# Substitutions in a minibinder against a gammaproteobacterial nucleotidyltransferase family protein

The target, a nucleotidyltransferase family protein or one domain of it: MVDLIRKDPIRLEALECVYQLELPQCYIGAGFVRNLVWDSLHHNVKLTPLNDIDVIFFDADRLDSDYEKSLELKLSEQMPQLNWQVKNQAKMHLQNGDNPYQSTLDAMSYWPEKETAVAVRKVEHDRYECISAFGFESLFQGFITHNP

The starting 70-residue minibinder: SEEEYEKKLDKLIKNGKFDEALEFLRKLIKDGEFDISEKYLLELFKNAKSKEEKKKTDDAFKEHLLELFQ

Modelled complex:
Amino acid sequence: MVDLIRKDPIRLEALECVYQLELPQCYIGAGFVRNLVWDSLHHNVKLTPLNDIDVIFFDADRLDSDYEKSLELKLSEQMPQLNWQVKNQAKMHLQNGDNPYQSTLDAMSYWPEKETAVAVRKVEHDRYECISAFGFESLFQGFITHNP
Amino acid sequence: SEEEYEKKLDKLIKNGKFDEALEFLRKLIKDGEFDISEKYLLELFKNAKSKEEKKKTDDAFKEHLLELFQ
Repeated sequence: MVDLIRKDPIRLEALECVYQLELPQCYIGAGFVRNLVWDSLHHNVKLTPLNDIDVIFFDADRLDSDYEKSLELKLSEQMPQLNWQVKNQAKMHLQNGDNPYQSTLDAMSYWPEKETAVAVRKVEHDRYECISAFGFESLFQGFITHNP
Repeated sequence: SEEEYEKKLDKLIKNGKFDEALEFLRKLIKDGEFDISEKYLLELFKNAKSKEEKKKTDDAFKEHLLELFQ
């Protein structure tokens, strides 16, 4: 019983679906990670809902928005209960008013909230990788720190 | 027990034994002692004296997060 909130089959399935897309530098970030940590910190019996699933990747050769929409549709066919948001970080600088980003991690370093600049991906069966633009301390402190 | 783990961690940190405290904490993370880990990762980060020690603690935060998925 104690470990049920730490083994989240919805999150594990989401990571598997994204892994199968085989996108470069691809992670699920923001609230997907933050809410898991914060639910654990607060011993939440009711887990925070996963309304938006932020899938981020970096592919300078596939900047068209129809590609992103097609990926969202494919994920929605597999897990229709999740609201998939797929964004190629190689083009987000135009929307955000930044200079071009060099990687998914570089793009994350411009996100406005340090606690949401974290991401995770599946790399193999039962193996996962996580990254952070600002480290993990502030995430574990449980409150929002604005990125200047 | 949780009380024994906390006493050991408190002693190691008080005596400046950062690497020993960190290695014990990493074992606790793998054993699923997340309540202790959350408390003492923050304590170790606060007591870290160098960029290297802060990075080691940040890596342990990462290990904690990854264990939450499994």

The site is largely helical and hydrophobic. Binder helix 4 lies across target Leu36, Val37, Cys130, Phe136 and Phe140, while helix 3 reaches the more polar Ser40, His43, Glu137 and Gln141 of the target.

All structures and binding effects here are predictions, not measurements. Each variant is compared with the parent sequence, meaning the best design so far, and its substitutions carry forward only where I say so.

## p.Glu38Val + p.Phe61Asn

Binder Glu38 hydrogen-bonds to target Ser40 and touches Leu41 and Phe140; binder Phe61 sits against target Phe136, Glu137 and Phe140. If I had to sum up the prediction in a word, it'd be worse. The variant cannot be placed reliably. I suspect the loss of aromatic packing at 61, but either substitution could be responsible.

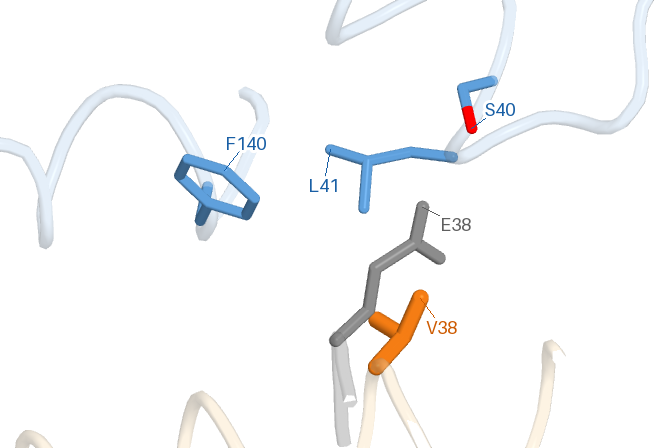
p.Glu38Val overlaid on the parent's pose, with the old side chain gray, the new one orange, and target Ser40, Leu41 and Phe140 blue. These views use one predicted model apiece and draw its polar contacts as dashes; only those that persist from model to model count as bonds in the text.

## p.Lys62Glu + p.Gln70Asn

Binder Lys62 rests on target Cys130 and Phe136, while the terminal Gln70 only grazes target Arg6, Lys7, Asp126 and Tyr128. Predicted affinity stays about the same, and the parent sequence stands. Glu62 keeps the same partners, and Asn70 forms a backbone hydrogen bond with target Lys7. The effects may both be small, or they may cancel.

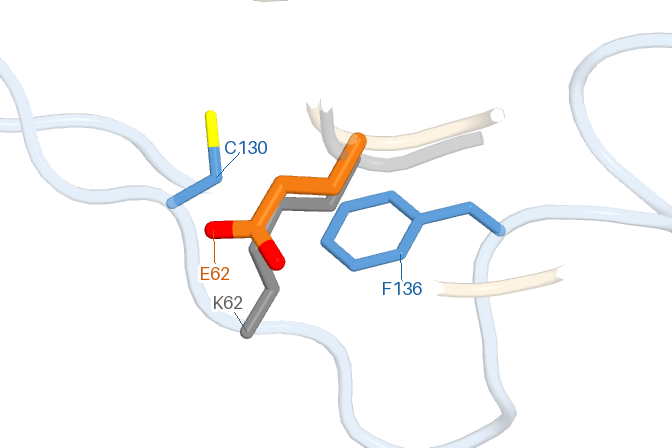
p.Lys62Glu beside target Cys130 and Phe136.

## p.Leu68Asn + p.Phe69Leu

At the end of helix 4, binder Leu68 contacts target Leu36, Val37 and Ser40, and binder Phe69 nestles among target Arg11, Leu15, Phe32, Leu36 and Val120. Carrying this pair, the binder is predicted to bind worse than the parent sequence. No trustworthy pose emerges. A polar amide and a smaller hydrophobe probably cover this greasy patch poorly.

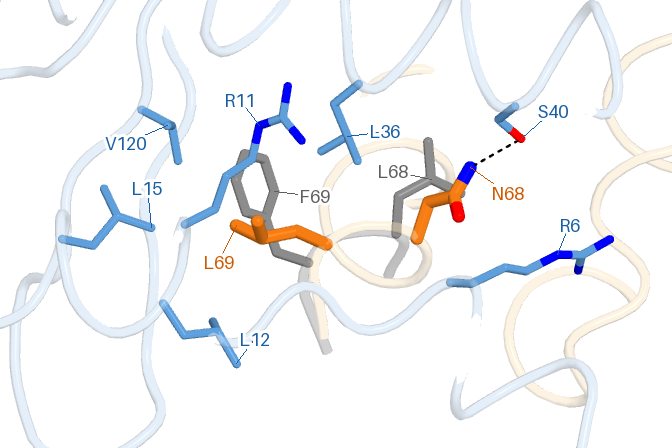
p.Leu68Asn + p.Phe69Leu among target Arg11, Leu15, Leu36, Ser40 and Val120.

## p.Asp58Lys

Binder Asp58, in helix 4, hydrogen-bonds to the backbone of target Phe136. In a word, the computed result is worse. The new contacts are uncertain, but aspartate is a short hydrogen-bond acceptor and lysine a long, positive donor, so that backbone bond is unlikely to survive.

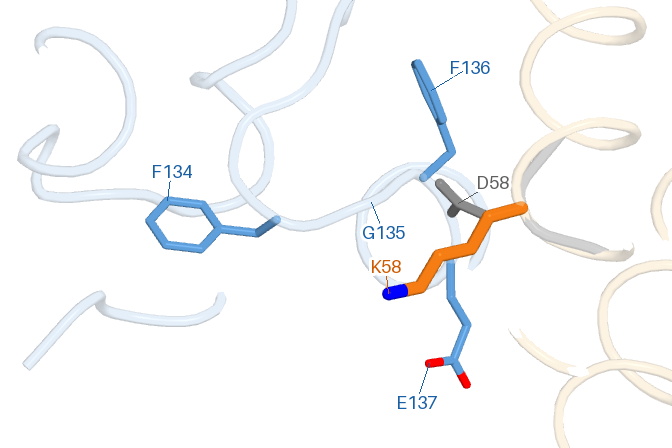
p.Asp58Lys overlaid on the parent's pose, near target Gly135, Phe136 and Glu137.

## p.Leu65Ile

Binder Leu65, in helix 4, meets target Val33, Val37, Cys130 and Phe136. Predicted affinity goes up sharply, and Ile65 joins the parent sequence. It keeps those partners and adds target Phe140. Nearby, binder Lys62 gains a hydrogen bond to the target Cys130 backbone and binder Leu66 reaches target Val120. Moving the branch closer to the backbone apparently improves the fit without changing size or polarity.

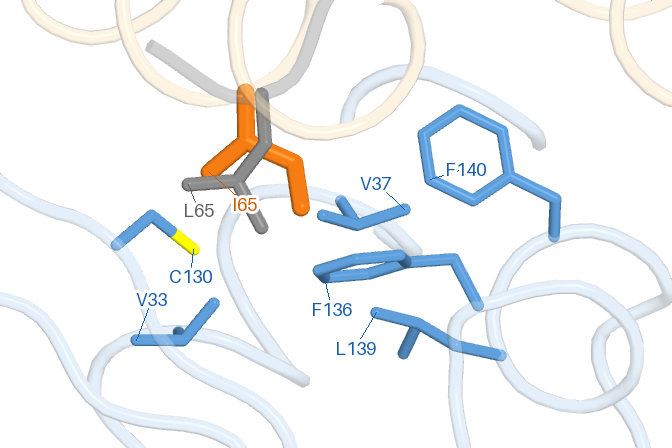
p.Leu65Ile among target Val33, Val37, Cys130, Phe136 and Phe140.

## p.Leu42Val

Binder Leu42, in helix 3, touches target Glu137, Phe140 and Gln141. With valine, the binder is expected to bind better than the parent sequence, so Val42 is kept. It retains Phe140 and Gln141 but releases Glu137, which binder Lys46 now contacts. The shorter side chain may let a positive residue approach that acid.

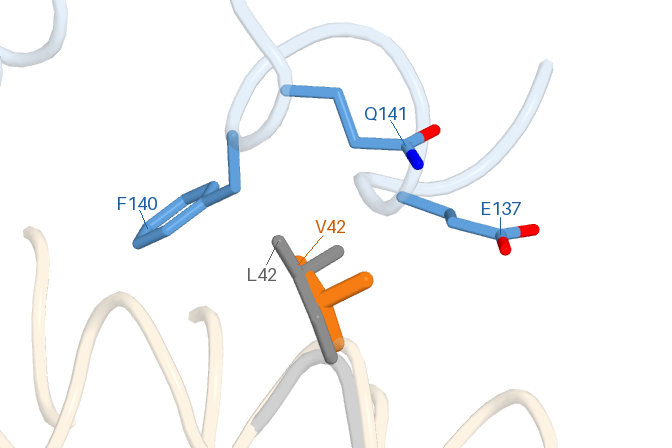
p.Leu42Val facing target Glu137, Phe140 and Gln141.

## p.Asp35Ala

Binder Asp35, in helix 3, leans against target His43 and hydrogen-bonds to it. My one-word summary of this prediction is worse. Ala35 hardly reaches the histidine, and its methyl group cannot hydrogen-bond, so the likely cost is a polar contact lost with nothing in return.

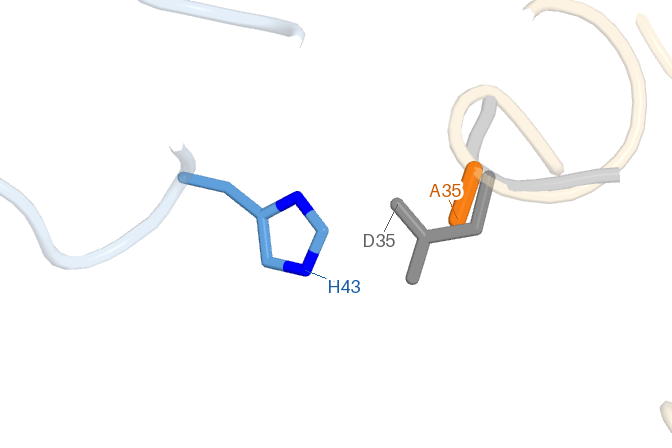
p.Asp35Ala beside target His43.

## p.Leu68Trp

Binder Leu68 now touches target Leu36 and Ser40. Predicted affinity for the tryptophan variant goes down. Trp68 keeps both and adds target Ile5 and Arg6, but binder Lys62 loses its hydrogen bond to target Cys130. The bulky ring may win its extra contacts by nudging helix 4 out of position.

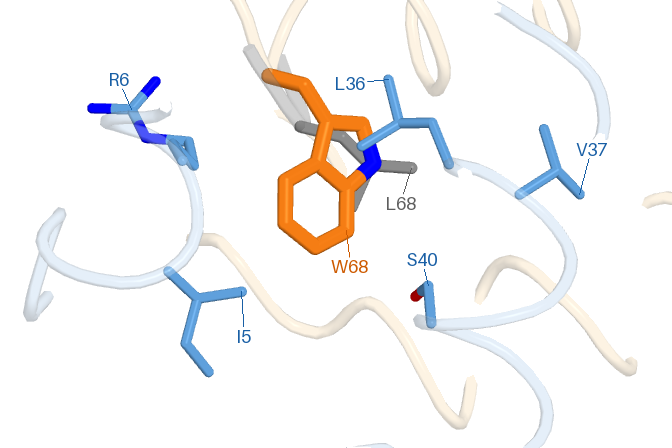
p.Leu68Trp among target Ile5, Arg6, Leu36 and Ser40.

## p.Lys62Glu

Binder Lys62 lies against target Cys130 and Phe136 and hydrogen-bonds to the Cys130 backbone. Carrying glutamate, the binder is modelled as binding far worse than the parent sequence. Glu62 still bonds to that backbone but leaves Phe136, and binder Lys46 loses target Glu137. The same charge reversal is tolerated alongside p.Gln70Asn in the starting design, so its cost seems to depend on the surrounding sequence.

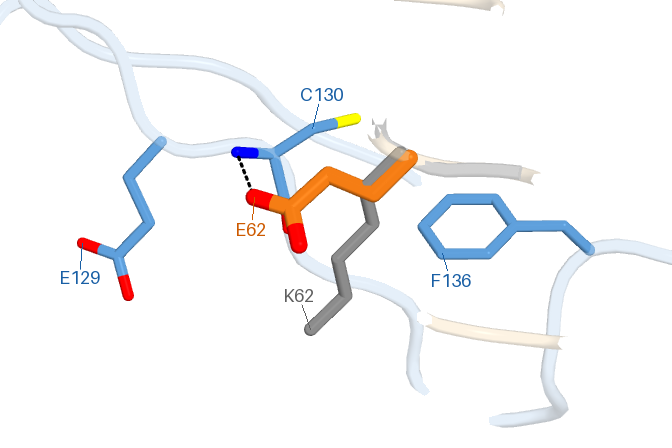
p.Lys62Glu near target Glu129, Cys130 and Phe136.

## p.Phe61Gln + p.Leu68Phe

Binder Phe61 contacts target Phe136 and Phe140, and binder Leu68 contacts target Leu36 and Ser40. Summed up briefly, the prediction is much worse. There is no dependable pose to inspect. Glutamine gives up aromatic packing and phenylalanine may crowd position 68, which fits earlier variants, though I cannot separate the effects.

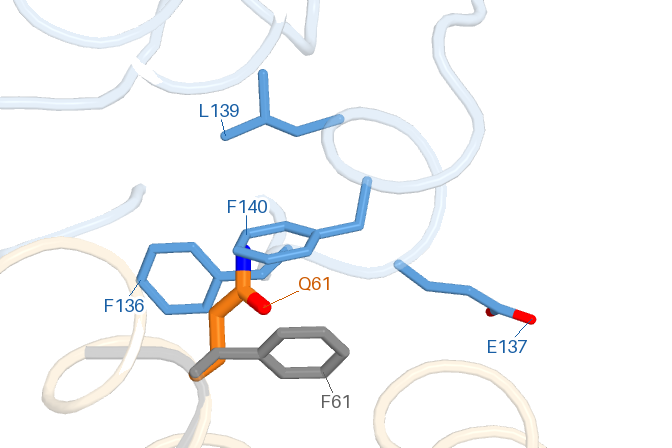
p.Phe61Gln overlaid on the parent's pose, near target Phe136, Glu137 and Phe140.

## p.Lys46Leu

Binder Lys46, in helix 3, lies against target Glu137. Computed affinity drops steeply. Leu46 contacts target Ile144 instead, helix 3 rearranges its packing, and binder Lys62 loses its hydrogen bond to target Cys130. The new hydrophobic contacts probably cannot repay that disturbance and the loss of a positive charge beside the acid.

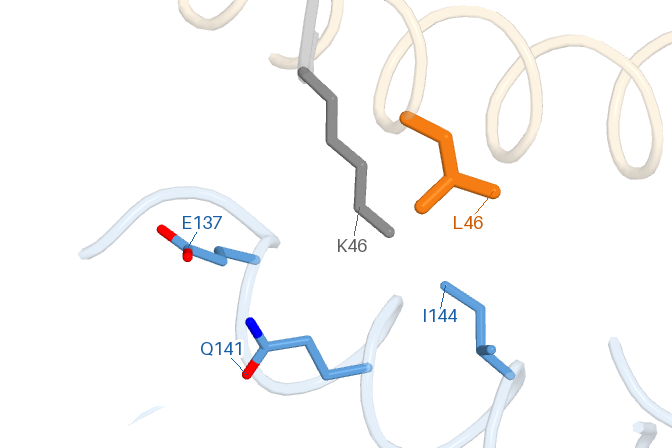
p.Lys46Leu near target Glu137, Gln141 and Ile144.

## p.Glu38Phe

Binder Glu38 still hydrogen-bonds to target Ser40 and touches Leu41 and Phe140. With phenylalanine, the binder is predicted to bind far worse than the parent sequence. The ring contacts target Val37, Ser40, Leu41 and Phe140 but makes no hydrogen bond. Binder Lys46 also loses target Glu137, and binder Lys62 its bond to target Cys130, suggesting that bulk here unsettles both helices.

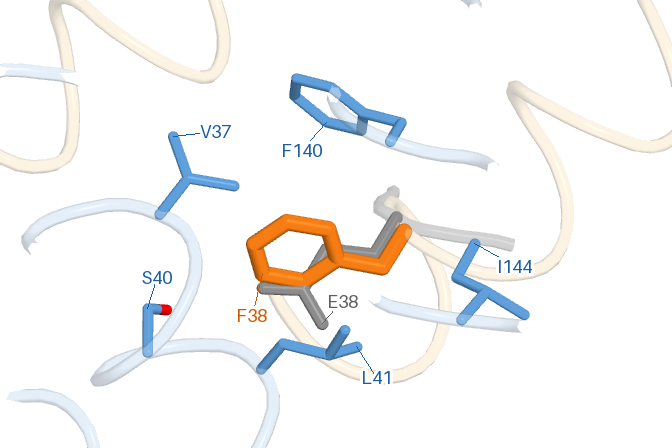
p.Glu38Phe among target Val37, Ser40, Leu41 and Phe140.

## p.Lys62Gln

This puts a neutral amide where binder Lys62 touches target Cys130 and Phe136 and bonds to the Cys130 backbone. In short, the modelled outcome is far worse. Gln62 keeps the packing and drops the hydrogen bond. That loss may contribute, but glutamate keeps the bond in this same parent and also fares badly.

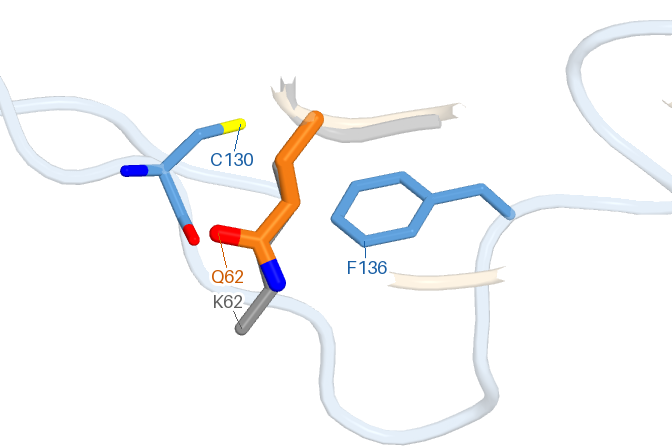
p.Lys62Gln beside target Cys130 and Phe136.

## p.Glu38Gly + p.Phe45Tyr

Both sit in helix 3, where binder Glu38 meets target Ser40, Leu41 and Phe140, and binder Phe45 rests on target Glu137. Predicted affinity goes up, and both substitutions enter the parent sequence. Gly38 only brushes target Phe140, Tyr45 only brushes target Glu137, and binder Phe69 gains target Asp8. These contacts explain little. Removing bulk at 38 might ease the fit, but neither substitution is tested alone.

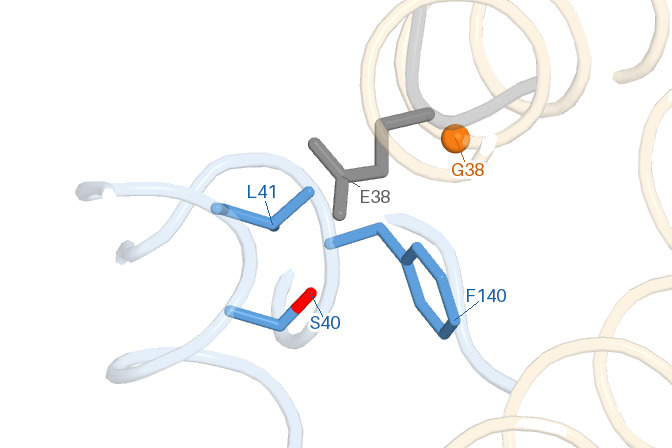
p.Glu38Gly near target Ser40, Leu41 and Phe140.

## p.Lys62Glu in the Gly38, Tyr45 parent

Binder Lys62 still touches target Cys130 and Phe136 and bonds to the Cys130 backbone. Carrying glutamate, the binder is expected to bind far worse than the parent sequence. Glu62 preserves all of that, so the cause may lie elsewhere: binder Lys46, Leu66 and Glu67 lose contacts with target Glu137, Val120 and Lys7, respectively, although binder Phe61 and Phe69 gain some.

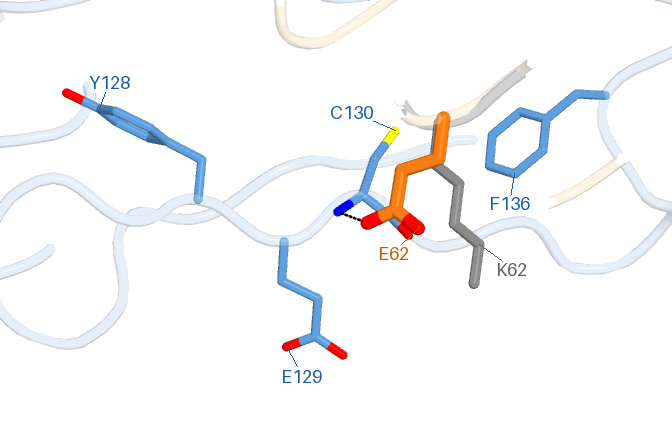
p.Lys62Glu near target Tyr128, Glu129, Cys130 and Phe136.

## p.Asp35Ala + p.Lys62Glu

Binder Asp35 hydrogen-bonds to target His43, and binder Lys62 to the target Cys130 backbone. If I had to sum up the prediction in a word, it'd be better, and both are kept. Ala35 now touches target Leu41 and makes a backbone-to-backbone hydrogen bond with Ser40. Glu62 rests on target Cys130 and Phe136 without the hydrogen bond. Binder Glu2 takes over target His43, and the backbone of binder Lys30 bonds to target Arg6.

Each substitution loses when tried alone, p.Asp35Ala in an earlier parent. My inference is that the binder settles differently here, perhaps helped by the room at Gly38.

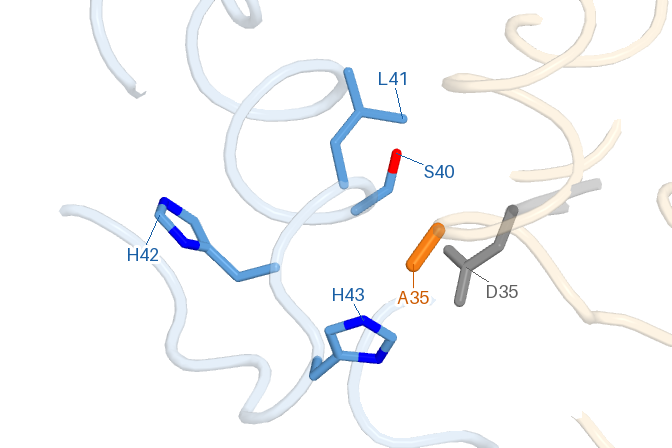
p.Asp35Ala beside target Ser40, Leu41, His42 and His43.

## What this target wants from a binder

The best design carries p.Asp35Ala + p.Glu38Gly + p.Leu42Val + p.Phe45Tyr + p.Lys62Glu + p.Leu65Ile. It is predicted to bind far better than the start, with a confidently modelled interface.

Its sequence: SEEEYEKKLDKLIKNGKFDEALEFLRKLIKDGEFAISGKYLVELYKNAKSKEEKKKTDDAFEEHILELFQ

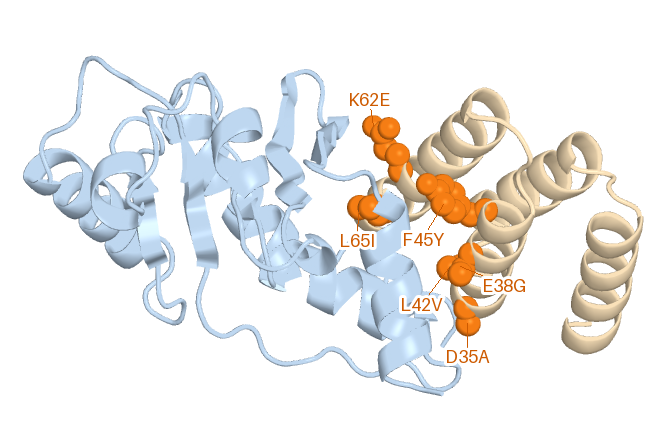
The final complex, with the target pale blue, the binder pale orange, and side chains changed from the start as orange spheres.

The predictions favor a closely fitted hydrophobic face on binder helix 4: Phe61 and Ile65 against target Phe136 and Phe140, with binder Leu68 and Phe69 around target Leu36. Isoleucine at 65 is the clearest single gain, while the evidence for 61 and 69 comes only from paired substitutions. Around that core they favor binder Asp58 for bonding to the target backbone, lysine at 46 and a compact valine at 42.

Small residues at binder positions 35 and 38, tyrosine at 45 and glutamate at 62 are favored only in combination. The predictions argue against replacing Lys62 alone, large rings at 38 or 68, lysine at 58, leucine at 46 and, more tentatively, polar amides at 61 or 68. Extra hydrophobic contact appears to be a poor trade when it disturbs the rest of the interface.